# Tuning a minibinder against a RidA family protein

The target is a RidA family protein from Rhizobium mongolense. Its site is a largely helical surface with flanking loops, faced by two helices and a connecting loop of an 83-residue minibinder.

Target sequence: MRMHTRRNPSGNEPATYSQGIEVLGGGRTLYISGQIGVDEVGNILPGIAAQSDAVFINLQAVLKEAGMTFENLVKTTVFLTNRDDFPTFAEIRKAHLEHAKPSSTLVIVSGLVRPDLLVEVEGVAVASS

Starting binder sequence: MSAAEKEALYNRYSFEVAEFAAALMEAGLEPLTRSEFTELYALIEEAVEAAAESPAAEAEAMRRARRYMERLLREREEEARRR

Predicted complex (target, then binder):
């Protein structure tokens, strides 16, 4: 059951995110720590596409622990270290998120906690129960 | 192989993984787990390394990765039929 509603101004409905998401209270809220481009044993994957895959697999694992899916996402914040990586990241994101359209902020930063990390994504998800 | 050539192969195969993950969700099947992802990427790494030897070696190694994805799909389809 969905506890949130997408709120886009008329004629301004983005393809891969929402301008706003209203949460209708009374449910569960999950704050998801930033996920990075590592595999199960902690190895940093090579390149932006592989790290982006890993980020979304890792986000999905946290959501599953709470009994949630990507459809429960209401907010993501994306940290990229290289502007030129955005098109590749965006294609991978679109594939994994499919119809989920969380509100989103994306920024280019000077670096992440480890020097070979290219992407990090944190999120907020909500569910009715 | 150059670093750029390896990156291009990872990009191509990473998109194939993303498409597989999406296909599981569209079919209403269990999503790819972290452990399965880790094993799949180990197989992709074998294919990228094999590309330095020959296109045939790369193709053979990538067939193993695709067979693994096929197995994961079959297992999920079997699980779904038991419900």

All structures and binding effects here are computed, not measured. Each variant is compared with the parent sequence, the best binder so far, which changes only where stated.

## Helix 1 and the connecting loop

What does A18L do in the binder's helix 1?

Result: It is predicted to be strongly deleterious. Ala18 rests against target His96, whereas the leucine variant cannot be placed reliably on the target. There may be too little room for a larger side chain.

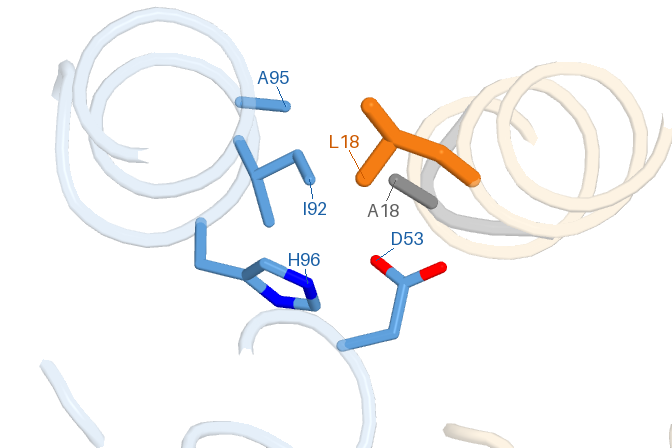
A18L is shown with the old side chain gray, the new one orange, and target Asp53, Ile92, Ala95 and His96 blue. Each close-up shows one of several predicted models, with close polar atoms joined by dashes; the discussion ignores those that don't recur across predictions.

How does A18G+M25F, also in helix 1, fare?

Result: Predicted affinity falls sharply. In the parent sequence, both residues touch target His96, and Met25 also meets target Phe70. The variant yields no dependable complex, and the two substitutions' effects cannot be separated here.

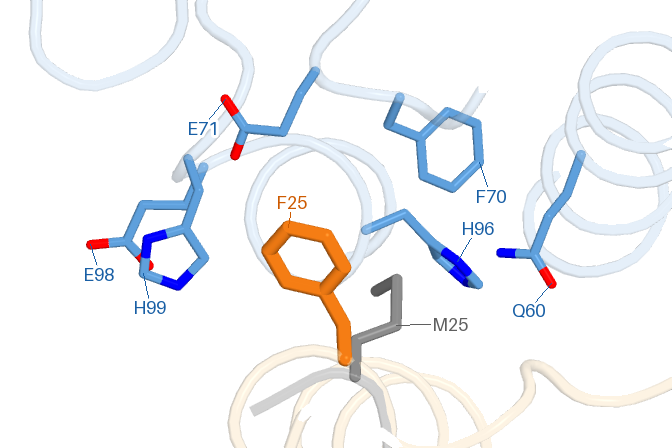
M25F is shown with target Gln60, Phe70 and His96.

Does P31A, in the binder's loop, make a difference?

Result: It is predicted to be neutral. Alanine touches target Gln60 as proline does, suggesting that this contact does not need the ring.

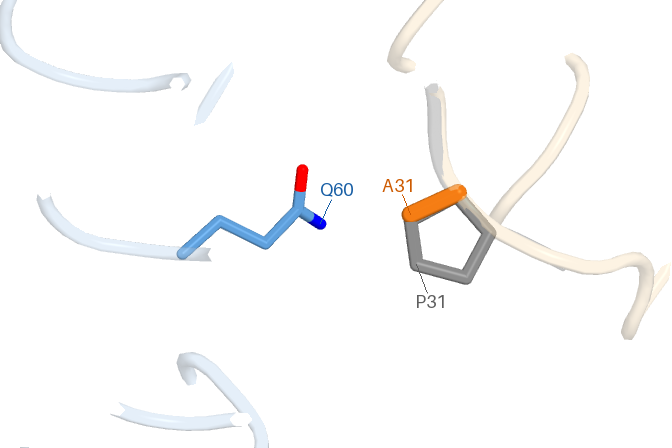
P31A is shown with target Gln60.

What happens with A18P in helix 1?

Result: The predicted effect is strongly negative. Ala18's contact with target His96 gives way to an uncertain binding arrangement. Proline lacks a backbone amide hydrogen and probably distorts the helix.

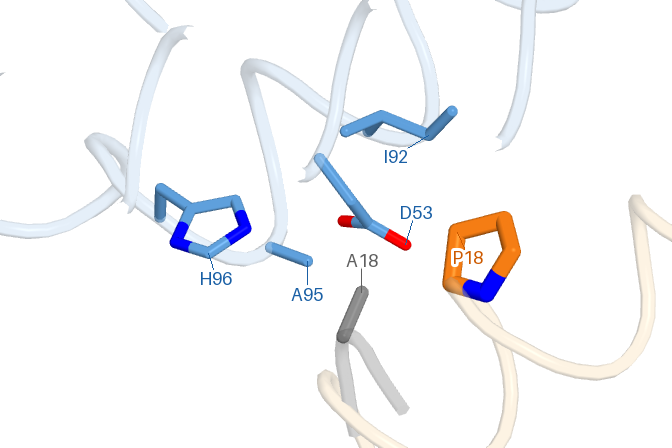
A18P is shown with target Asp53, Ile92 and His96.

How does helix 1 respond to S14T+E26Q?

Result: The pair is expected to reduce affinity. Thr14 keeps target Ala49 and adds Asp53, but loses serine's hydrogen bond to the target Ala50 backbone. Residue 26 moves from target Glu98 to His99. Binder Val17 and Ala22 also lose contacts, and neither substitution can be singled out from this variant.

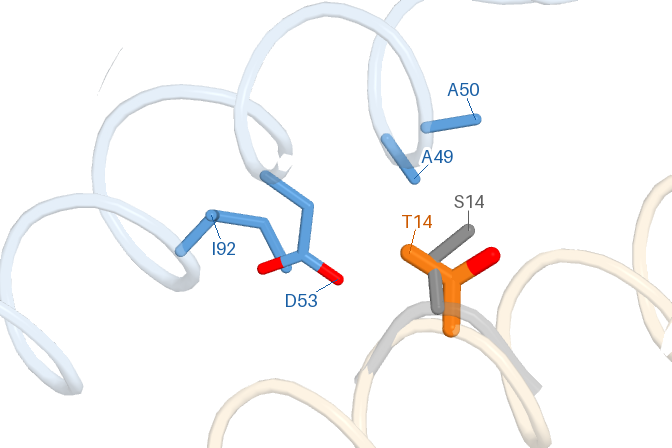
S14T is shown with target Ala49, Ala50 and Asp53.

## Both helices and the target's acidic patches

What follows from V17K+T38Y, one substitution in each helix?

Result: The variant is predicted to bind far more weakly. Originally, Val17 lies against target Asp53, while Thr38 touches target Asp39 and Glu40 and hydrogen-bonds to the latter's backbone. Larger side chains may crowd these spots, but there is no reliable complex to show which matters.

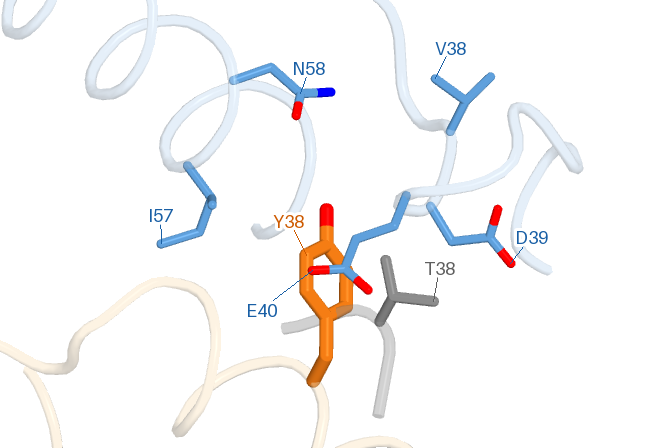
T38Y is shown with target Asp39, Glu40 and Asn58.

What does the charge reversal E26R do in helix 1?

Result: Predicted affinity rises. Glu26 sits near target Glu98, another negative charge, whereas Arg26 forms a salt bridge with it. Replacing repulsion with attraction is the likely explanation, though binder Tyr41 also gains packing against target Asp53. E26R joins the parent sequence.

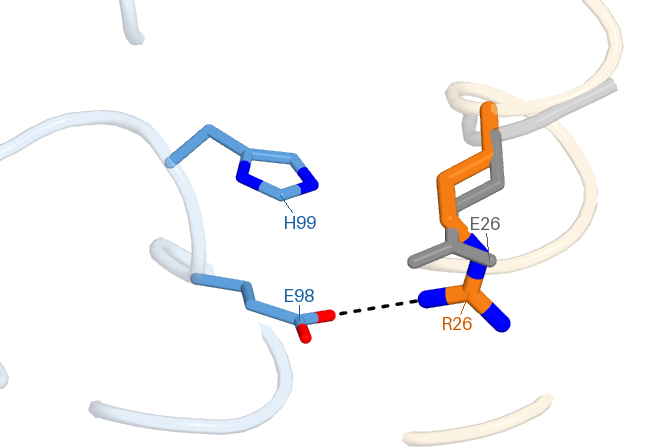
E26R is shown with target Glu98 and His99.

How does M25N+S35R, spanning both helices, compare?

Result: It is predicted to be beneficial. Residue 25 trades nonpolar contact with target Phe70 for a hydrogen bond to target Gln60. Ser35 only grazes target Glu40, while the longer Arg35 lies against it, plausibly helped by opposite charge. Either could account for the gain, and both are carried forward.

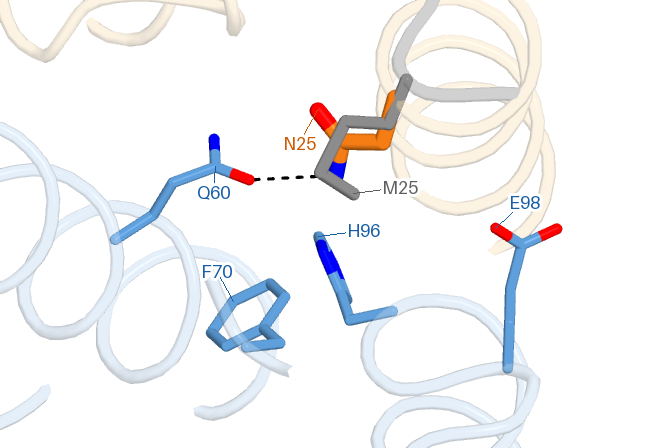
M25N is shown with target Gln60 and Phe70.

What about N25S+F37W, again one in each helix?

Result: Predicted affinity falls steeply. Ser25 loses the hydrogen bond to target Gln60 and only brushes Glu98. Trp37 keeps phenylalanine's contacts with target Leu45, Asp53, Ala54 and Ile57 and adds Asp39, but binder Val17 and Ala18 lose their packing. The larger ring may displace helix 1, although the lost bond could matter too.

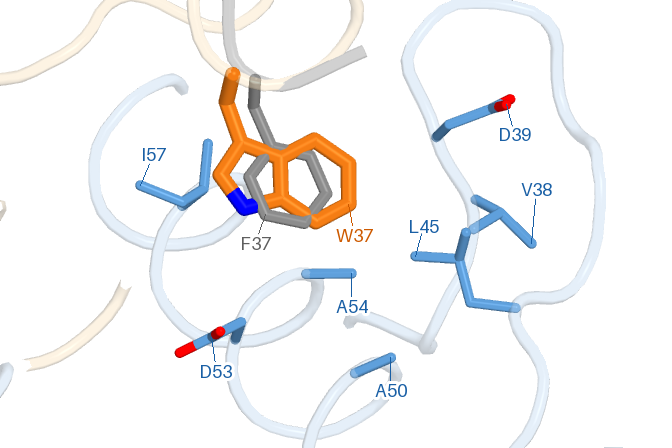
F37W is shown with target Asp39, Leu45, Asp53, Ala54 and Ile57.

## The N-terminal part of helix 1, and the loop

What is the effect of S14V in helix 1?

Result: Predicted affinity is essentially unchanged. Valine cannot make serine's hydrogen bond to the target Ala50 backbone, but touches Ala50 and Asp53 as well as Ala49. Binder Tyr10 gains a contact and Val17 loses one. Added packing may offset the missing bond.

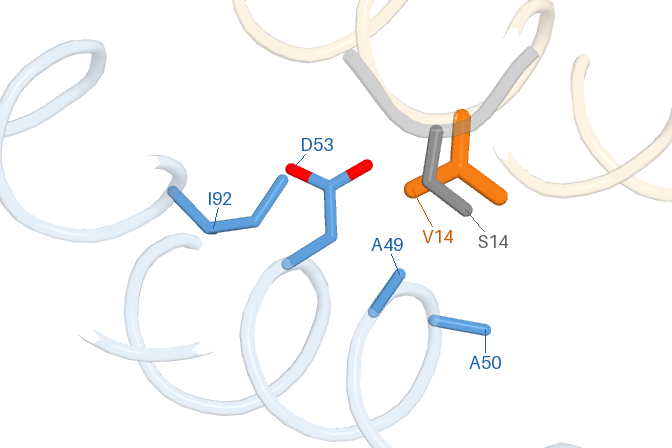
S14V is shown with target Ala49, Ala50 and Asp53.

Does N11F, one helical turn away, change anything?

Result: The predicted effect is neutral. Asn11 touches only target Ala49, while phenylalanine also reaches Thr88, Glu91 and Ile92. A broader contact surface does not necessarily raise predicted affinity.

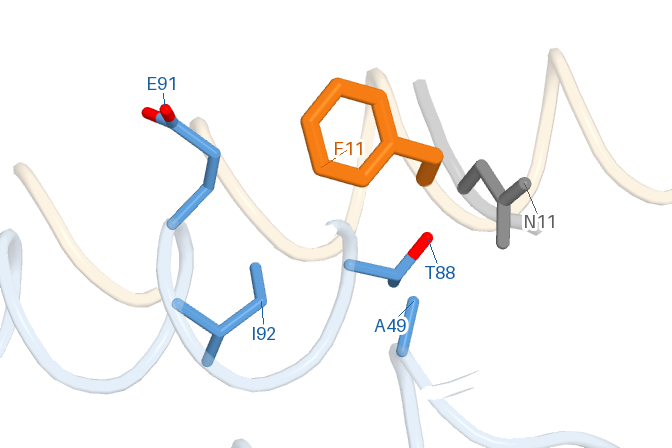
N11F is shown with target Ala49, Thr88, Glu91 and Ile92.

How does S14T behave alone?

Result: It is predicted to be deleterious. Threonine again touches target Ala49 and Asp53 without the bond to Ala50, and binder Val17 leaves target Asp53. The neutral valine variant shares both losses, so the difference may be that threonine makes no compensating contact with Ala50.

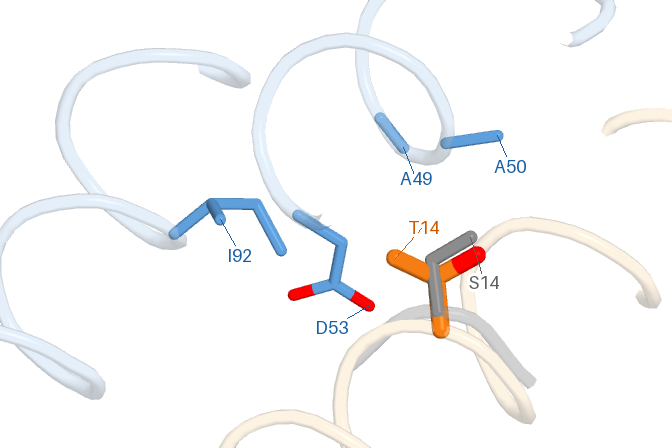
S14T is shown with target Ala49, Ala50 and Asp53.

What does F15L do at the neighbouring position?

Result: It is expected to enhance affinity. Both side chains touch target Glu91 and Ile92, so the partners alone do not explain the gain. Leucine may let the binder settle differently: the backbone of its Leu32 gains a hydrogen bond to target Gln60, while its Glu7 nears the like-charged target Asp85. However, both shifts also accompany the neutral N11F. F15L enters the parent sequence.

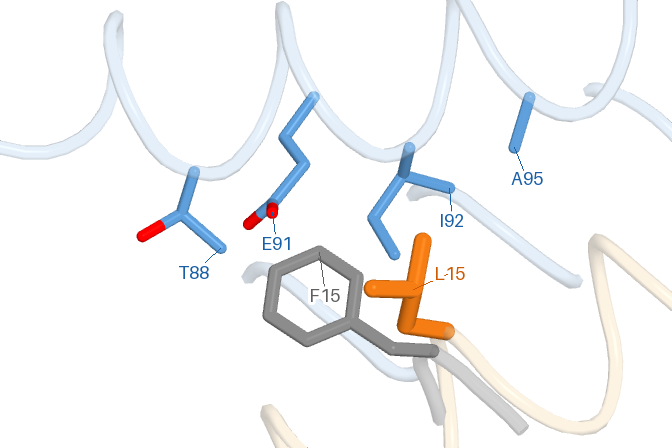
F15L is shown with target Glu91 and Ile92.

How does L15A+P31A, in helix 1 and the loop, fare?

Result: Much weaker binding is predicted. Ala15 no longer reaches target Glu91 or Ile92, and Ala31 keeps target Gln60 but loses Lys64. Binder Leu32 loses its hydrogen bond, although Ser14 gains one to target Asp53. Because P31A alone is neutral in an earlier parent sequence, L15A is the likelier cause.

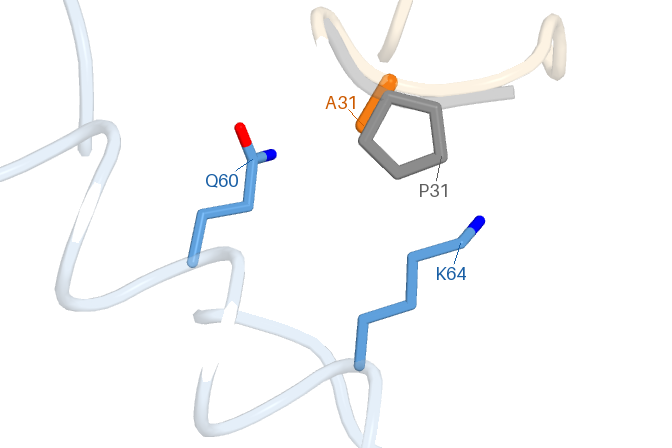
P31A is shown with target Gln60 and Lys64.

What does A18G do by itself in helix 1?

Result: The predicted effect is negative. Alanine's methyl group rests on target His96, whereas glycine only skims Asp53, Ala95 and His96. Glycine probably leaves a gap and may also loosen the helix.

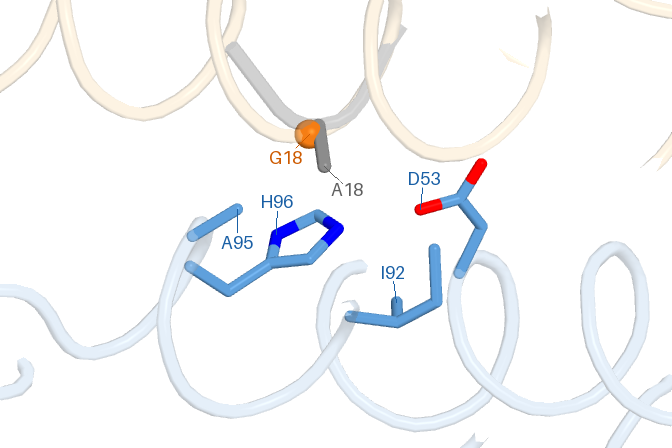
A18G is shown with target Asp53, Ala95 and His96.

What happens when Y10F removes a hydroxyl from helix 1?

Result: Predicted affinity falls. Both rings lie against target Pro46, so the contacts leave the preference for tyrosine unexplained.

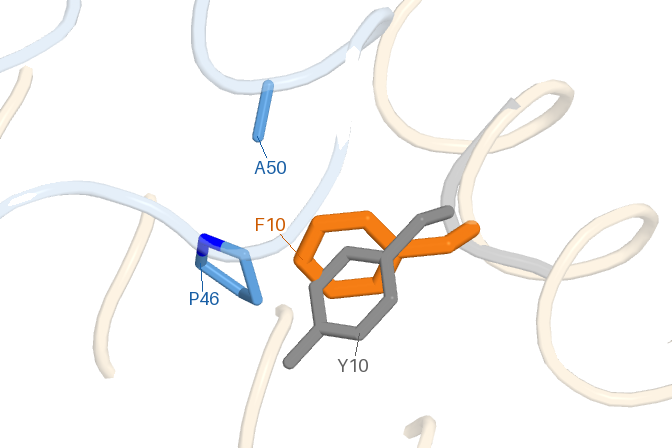
Y10F is shown with target Pro46 and Ala50.

## The whole interface

The best design carries F15L+M25N+E26R+S35R and is predicted to bind much more tightly than the starting binder, with a confidently modelled interface.

Final binder sequence: MSAAEKEALYNRYSLEVAEFAAALNRAGLEPLTRREFTELYALIEEAVEAAAESPAAEAEAMRRARRYMERLLREREEEARRR

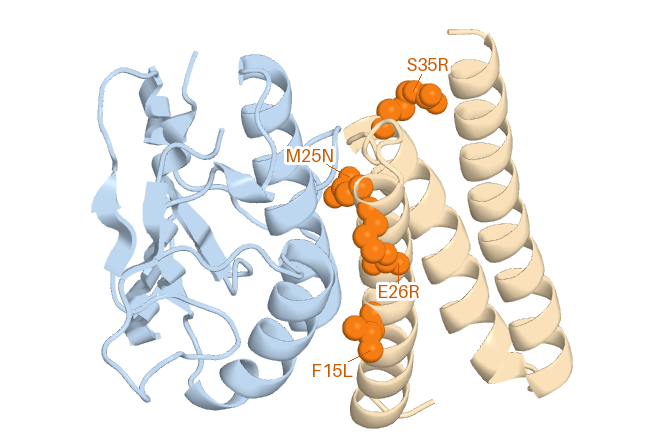
The final complex shows the target in pale blue and the binder in pale orange, with substituted side chains as orange spheres.

Along binder helix 1, the predictions favor tyrosine at 10, serine or valine at 14, leucine at 15 against target Glu91 and Ile92, and alanine at 18 against target His96. They also favor a positive Arg26 opposite target Glu98. Polar Asn25 and positive Arg35, facing target Gln60 and Glu40, are supported only as a pair.

The modelled interface also rests on unchanged binder residues. Glu30 pairs with target Lys64, nonpolar Leu32 and Phe37 cover target Ile57, and Arg34, Thr38 and Tyr41 hydrogen-bond to target Asn58, Glu40 and Asp53, respectively. None of these is varied alone.

The predictions argue against leucine, proline or glycine at binder position 18, threonine at 14, phenylalanine at 10 and a negative charge at 26. With less certainty, since the evidence comes from paired substitutions, they also discourage alanine at 15, serine at 25 and larger side chains at 17, 37 and 38.